# Reshaping a nanobody against YmcA

A lone phenylalanine is the only aromatic residue in the helical site considered here, where it keeps company with aliphatic, charged and glutamine side chains. The target is YmcA, a Bacillaceae protein that regulates sporulation, competence and biofilm development.

Target sequence: MHYTDEDILAFTKGVAEKLSDLDDVQRFKAVKQTLDEHEKVKQMINQIKQLQKQAVNLQAYGKTEAAKRVDQDIDQIQQQIDALPIVEEFKQTQVDVNTILQSLVTEINQKMTDEIDTSE

Starting nanobody (VHH) sequence: QVQLQESGGGLVQAGGSLRLSCATSTHLSLIRAMAWFRQAPGKEREFVAVLSLRSGRTDYANSVKNRFTISRDNAKNTVYLQMNSLKPEDTAVYYCAADPVDFFNYGEEYFDNWGQGTQVTVSS

All structures and outcomes here are computed predictions, untested by experiment. Residues are numbered sequentially along each chain, without an antibody numbering scheme. Each mutant is made from the best binder so far, called the baseline, and compared with it.

## 1. Asn105→His

Computationally, the binder carrying Asn105→His binds comparably to the baseline. In CDR3, Asn105 only grazes target Phe90, and histidine finds no lasting partner. Neighbouring Phe104 gains packing against target Leu35 and Phe90, without evident benefit. The baseline stays.

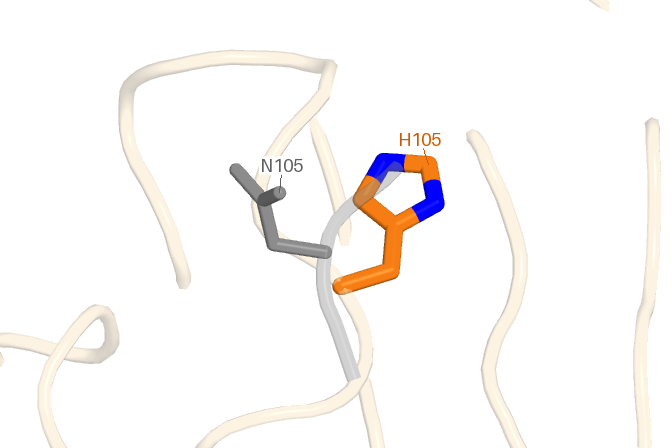
Asn105→His, with the old side chain (gray) overlaid on the pose of the new (orange) and no target residue (blue in other close-ups) near enough to draw. The close-ups each come from a single predicted structure, whose polar contacts are dashed; the description keeps to bonds found in a majority of the models.

## 2. Arg54→Tyr and Pro100→Leu

With Arg54→Tyr and Pro100→Leu, the result is a far looser predicted binder than the baseline. Arg54 in CDR2 forms a salt bridge with target Asp82, while Pro100 in CDR3 rests against target Lys49 and Gln52. The mutant cannot be placed reliably on the target. Lost charge or added bulk could be responsible, and neither mutation is kept.

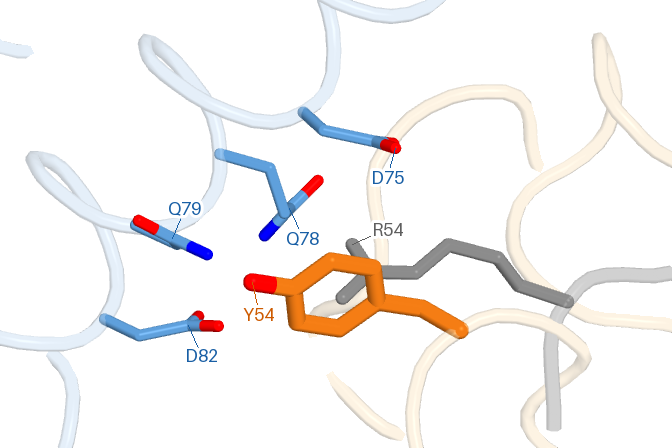
Arg54→Tyr beside target Asp75, Gln78, Gln79 and Asp82.

## 3. Leu30→Lys and Tyr110→Asn

The variant with Leu30→Lys and Tyr110→Asn is expected to bind far worse. Leu30 in CDR1 nestles against target Ala55, Val56, Gln59 and Asp71, and Tyr110 in CDR3 hydrogen-bonds to target Asp36. No dependable pose emerges for the mutant. Lysine may suit that partly nonpolar patch poorly, or asparagine may be too short to replace tyrosine. Both are dropped.

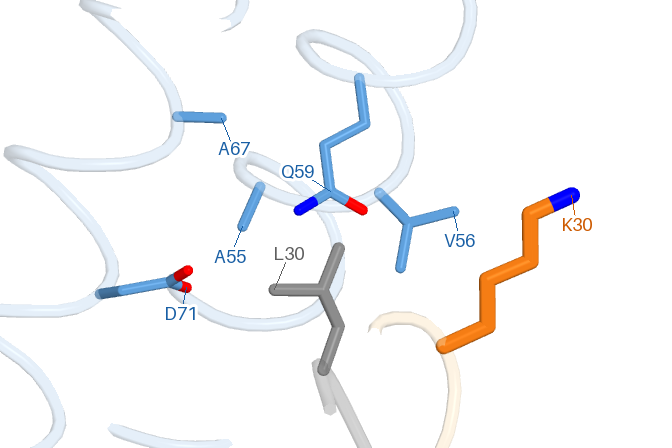
Leu30→Lys among target Ala55, Val56, Gln59, Ala67 and Asp71.

## 4. Pro100→Ala and Phe104→Pro

In the computation, the binder carrying Pro100→Ala and Phe104→Pro compares favorably with the baseline. Ala100 preserves the packing against target Lys49 and Gln52. Where Phe104 merely brushes target Gln94, Pro104 makes a backbone hydrogen bond to it and settles against target Val87, Phe90 and Lys91. Binder Asn105 gains a hydrogen bond to target Asp36, while binder His27 loses one to target Gln59.

Proline's compact ring and restricted backbone may seat CDR3 more closely, though this comparison cannot divide the credit. Both mutations enter the baseline.

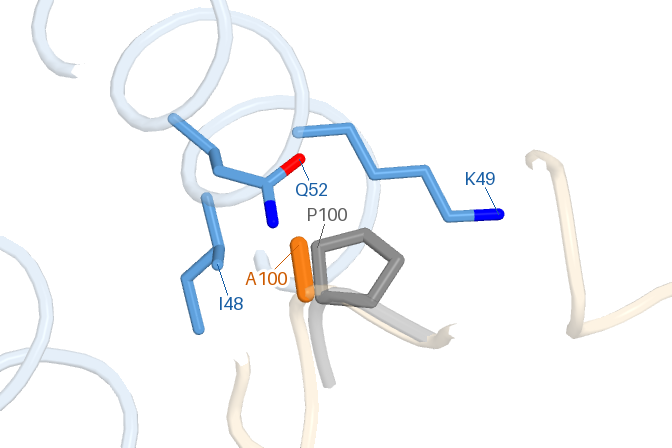
Pro100→Ala beside target Ile48, Lys49 and Gln52.

## 5. Phe103→Asn and Asn113→Asp

Evaluating Phe103→Asn with Asn113→Asp, both in CDR3, gives a looser predicted binder. Phe103 sits among target Leu35, Val41, Ile45 and Ile81, a hydrophobic cluster that the small, polar asparagine fails to engage. Binder position 113 skims target Gln52 either way. Losing the ring is therefore the likelier cause, and the pair is rejected.

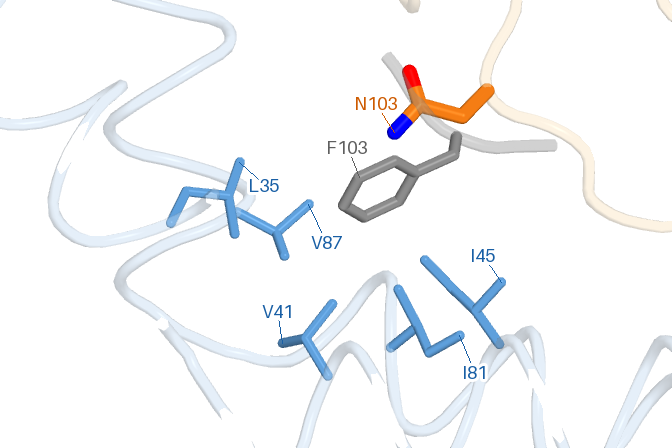
Phe103→Asn among target Leu35, Val41, Ile45, Ile81 and Val87.

## 6. Ala33→Arg

The Ala33→Arg variant is predicted to bind the target better. Neither residue at this CDR1 position makes a persistent target contact, and adjacent Arg32 loses its packing against target Ile74, so the contacts do not explain the gain. Extra positive charge might complement the target's acidic surface from a distance. Arg33 joins the baseline.

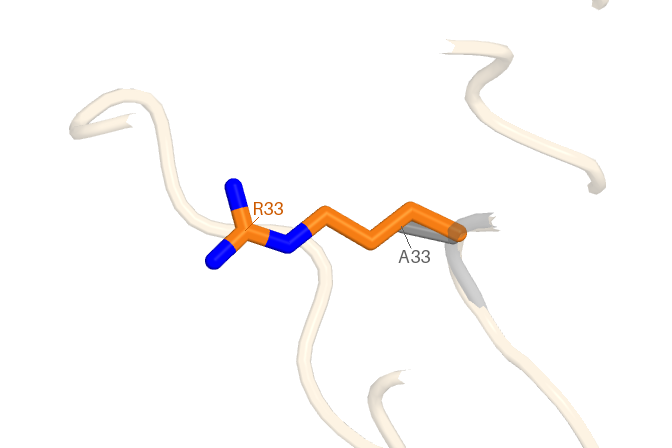
Ala33→Arg, with no target residue near enough to draw.

## 7. Asp112→Ile

Computationally, the binder carrying Asp112→Ile binds less well than the baseline. Asp112 in CDR3 lies against target Lys49 and forms a salt bridge with it. Isoleucine retains the packing but cannot pair charges, and binder Ala100 and Tyr110 also lose contact with that lysine. This suggests that the carboxylate helps secure the loop. Asp112 stays.

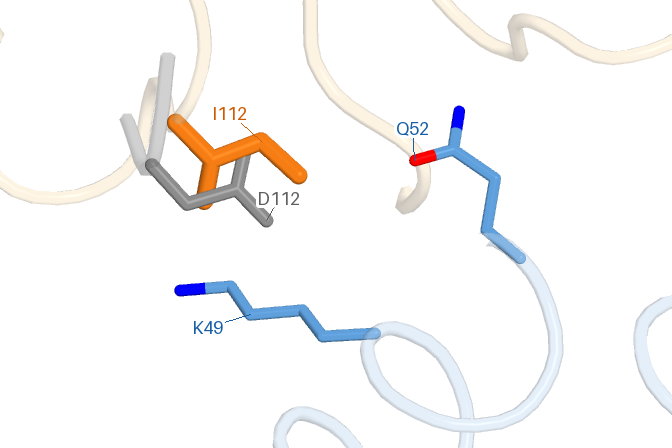
Asp112→Ile beside target Lys49 and Gln52.

## 8. Asp99→Leu

Asp99→Leu yields a binder modelled as looser than the baseline. Asp99 in CDR3 hardly reaches target Lys49, and leucine has no stable target contact. However, Lys49 loses its salt bridge to binder Asp112 and its backbone hydrogen bond with binder Tyr110, while binder Arg32 loses its hydrogen bond to target Asp71. Asp99 may help position other residues, and it is retained.

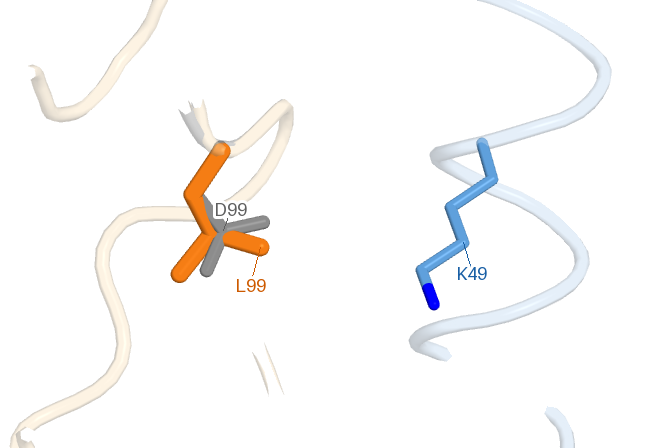
Asp99→Leu near target Lys49.

## 9. Pro104→His

The Pro104→His variant is expected to bind worse. Histidine keeps the backbone hydrogen bond to target Gln94 and the contact with target Lys91, but gives up those with Val87 and Phe90. Its larger, more polar ring seems a poorer match for this nonpolar surface. Proline remains.

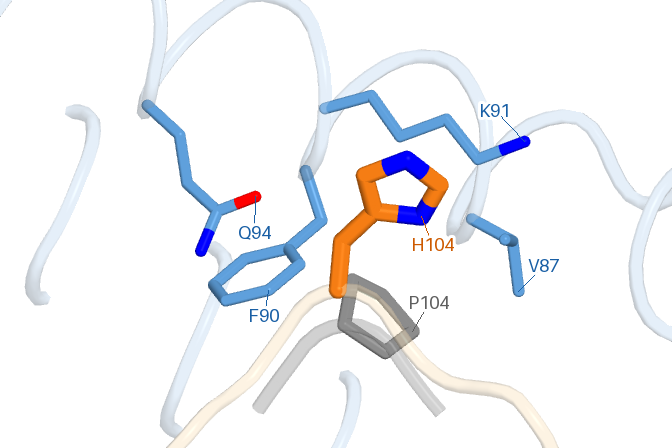
Pro104→His beside target Val87, Phe90, Lys91 and Gln94.

## 10. Arg32→Thr

In the prediction, the binder carrying Arg32→Thr compares very unfavorably with the baseline. Arg32 in CDR1 forms salt bridges with target Asp71 and Asp75 and hydrogen-bonds to the Asp71 backbone. Short, neutral threonine manages only a glancing contact with target Gln78. Arginine's reach and charge both appear to matter, and it stays.

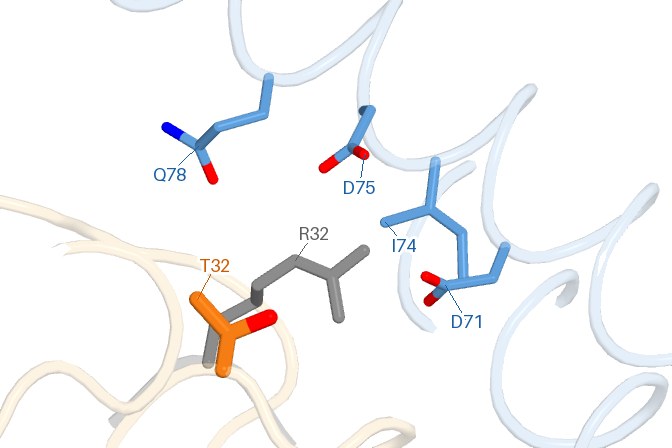
Arg32→Thr beside target Asp71, Ile74, Asp75 and Gln78.

## 11. Asn105→Asp

With Asn105→Asp, the resulting binder is predicted to be about as tight as the baseline. Both residues lean on target Phe90. Aspartate trades the hydrogen bond to target Asp36 for a salt bridge with target Lys32, but also brings its negative charge close to Asp36. Attraction and repulsion plausibly cancel, and Asn105 is kept.

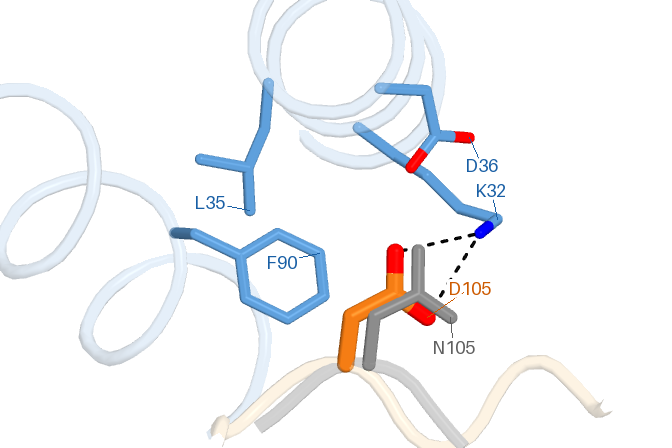
Asn105→Asp among target Lys32, Leu35, Asp36 and Phe90.

## 12. Pro104→Arg

The Pro104→Arg variant is computed to bind far worse. Proline's packing and backbone hydrogen bond disappear, leaving arginine in only faint contact with target Ile45, Phe90 and Gln94. Binder Asn105 also loses its hydrogen bond to target Asp36. A long, charged side chain probably cannot settle where the small ring fits. The baseline is unchanged.

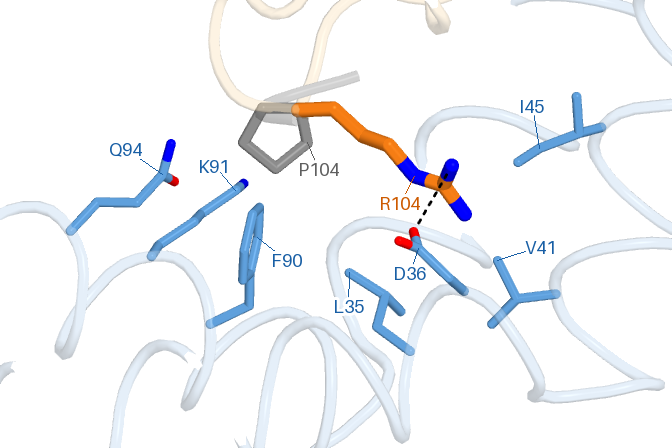
Pro104→Arg with surrounding target residues, including Ile45, Phe90, Lys91 and Gln94.

## 13. Ser29→Pro and Tyr110→Asp

Computationally, the binder carrying Ser29→Pro and Tyr110→Asp binds far less well than the baseline. Position 29 in CDR1 scarcely meets target Asp71 in either form. Tyr110 hydrogen-bonds to target Asp36, lies against it and Ile45, and makes a backbone hydrogen bond to target Lys49. Aspartate keeps none of this and may be repelled by Asp36. That is the more visible loss, although proline could also disturb CDR1. Neither is adopted.

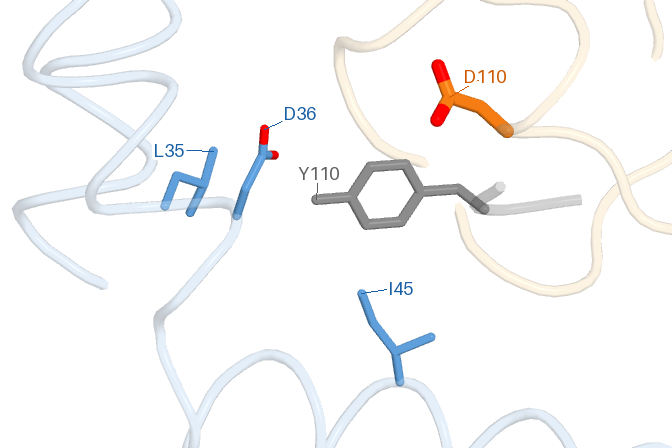
Tyr110→Asp beside target Leu35, Asp36 and Ile45.

## 14. Thr26→Asp and Pro104→Ser

Evaluating Thr26→Asp with Pro104→Ser gives a looser predicted binder. In CDR1, Thr26 hydrogen-bonds to target Gln59, whereas aspartate just brushes target Val56, and binder Leu30 loses contact with target Ala55 and Asp71. In CDR3, Ser104 keeps most of proline's contacts and adds a hydrogen bond to target Gln94, but lets go of target Val87. Either mutation could explain the decline, and both are discarded.

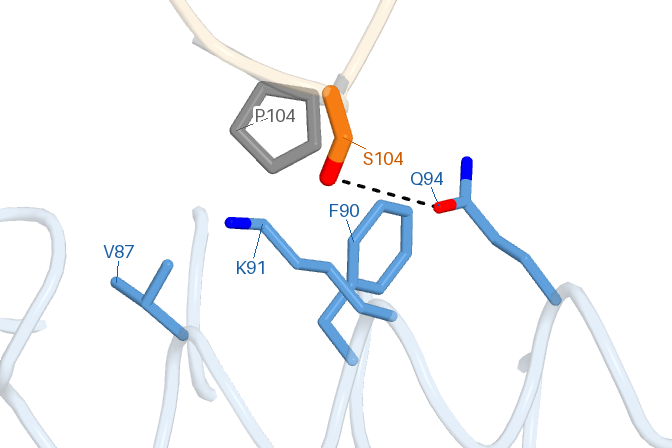
Pro104→Ser beside target Val87, Phe90, Lys91 and Gln94.

## 15. Arg54→Lys

The Arg54→Lys variant is expected to bind about as well as the baseline. Binder Arg54, which starts out paired with target Asp82, by now bridges to target Asp71 and Asp75. Lysine keeps only the Asp71 bridge, suggesting that either positive side chain serves here. Arginine remains.

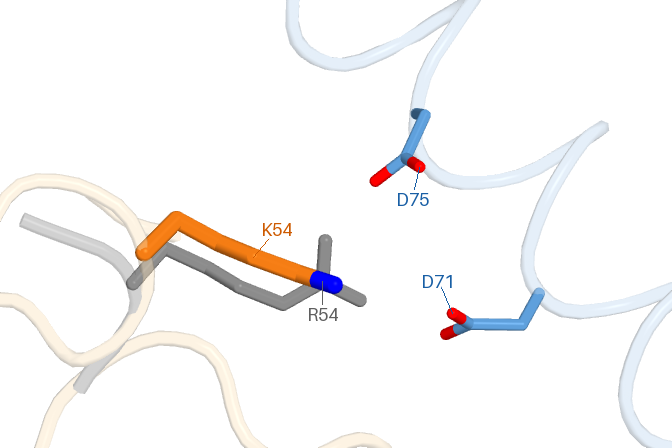
Arg54→Lys beside target Asp71 and Asp75.

## 16. Asp99→Gly

As modelled, the binder carrying Asp99→Gly compares unfavorably with the baseline. The marginal contact with target Lys49 vanishes, binder Tyr110 again loses its bond to that lysine, and binder Phe103 parts from target Ile45. Since both bulky leucine and tiny glycine fall short, aspartate's polar group may be what supports the loop. Asp99 stays.

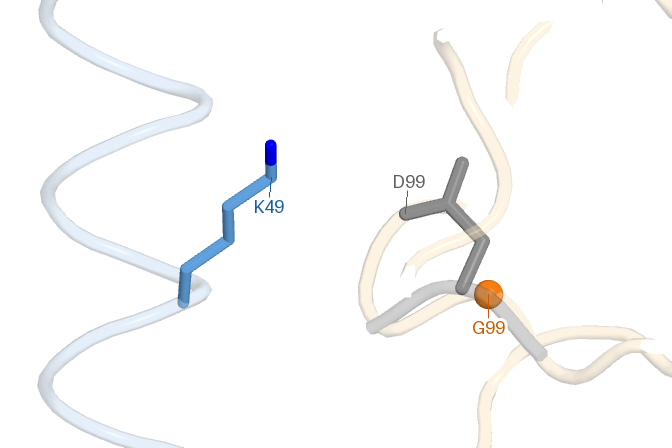
Asp99→Gly near target Lys49.

## 17. Ala100→Ser and Val101→Ile

Together, Ala100→Ser and Val101→Ile produce a far looser predicted binder. Ser100 still meets target Gln52 but loses Lys49. Ile101 keeps valine's contacts with target Ile45 and Ile48 and adds Ile81. These modest changes do not explain so large a drop, though this stretch of CDR3 may tolerate little extra bulk or polarity. The pair is rejected.

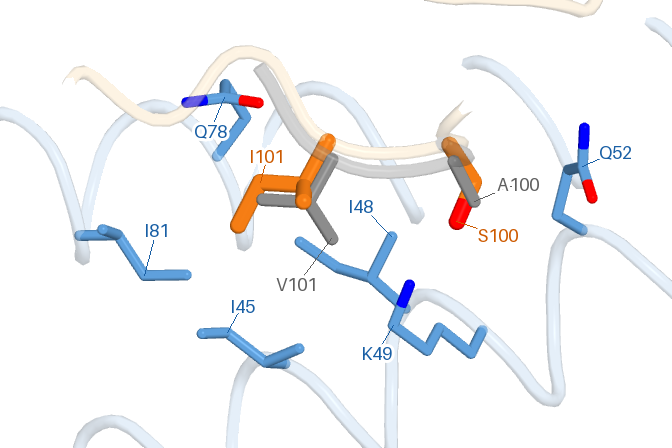
Ala100→Ser and Val101→Ile among target Ile45, Ile48, Lys49, Gln52, Gln78 and Ile81.

## The resulting design

The best design carries Ala33→Arg, Pro100→Ala and Phe104→Pro. It is predicted to bind far better than the starting nanobody, with a confidently modelled interface.

Final sequence: QVQLQESGGGLVQAGGSLRLSCATSTHLSLIRRMAWFRQAPGKEREFVAVLSLRSGRTDYANSVKNRFTISRDNAKNTVYLQMNSLKPEDTAVYYCAADAVDFPNYGEEYFDNWGQGTQVTVSS

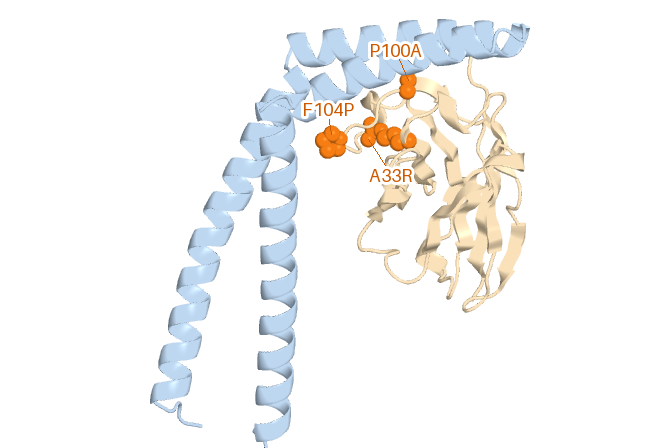
The whole final complex, with the target pale blue, the binder pale orange and the side chains changed by Ala33→Arg, Pro100→Ala and Phe104→Pro as orange spheres.

## What YmcA wants from a binder

The predictions favor a closely fitted, nonpolar centre in CDR3. Binder Phe103 supplies a large hydrophobic ring for target Leu35, Val41, Ile45 and Ile81, while compact Pro104 meets target Val87, Phe90 and Lys91. Binder Ala100 and Val101 add small nonpolar contacts, though their individual contributions are unresolved.

Around that centre, the predictions favor complementary charge: arginine at binder position 32 and arginine or lysine at 54 facing target Asp71 and Asp75, and aspartate at binder position 112 facing target Lys49. Binder Arg33 and Asp99 are also preferred despite little or no direct contact. Binder Leu30 and Tyr110 combine packing with hydrogen bonds and look worth preserving, although the evidence comes from double mutants. Binder position 105 accepts asparagine or aspartate.

The predictions discourage putting large side chains at binder position 104, removing the charges at 32, 99 or 112, and, less certainly, placing polar residues at 30 or 103, shortening 110, or enlarging 100 and 101 together.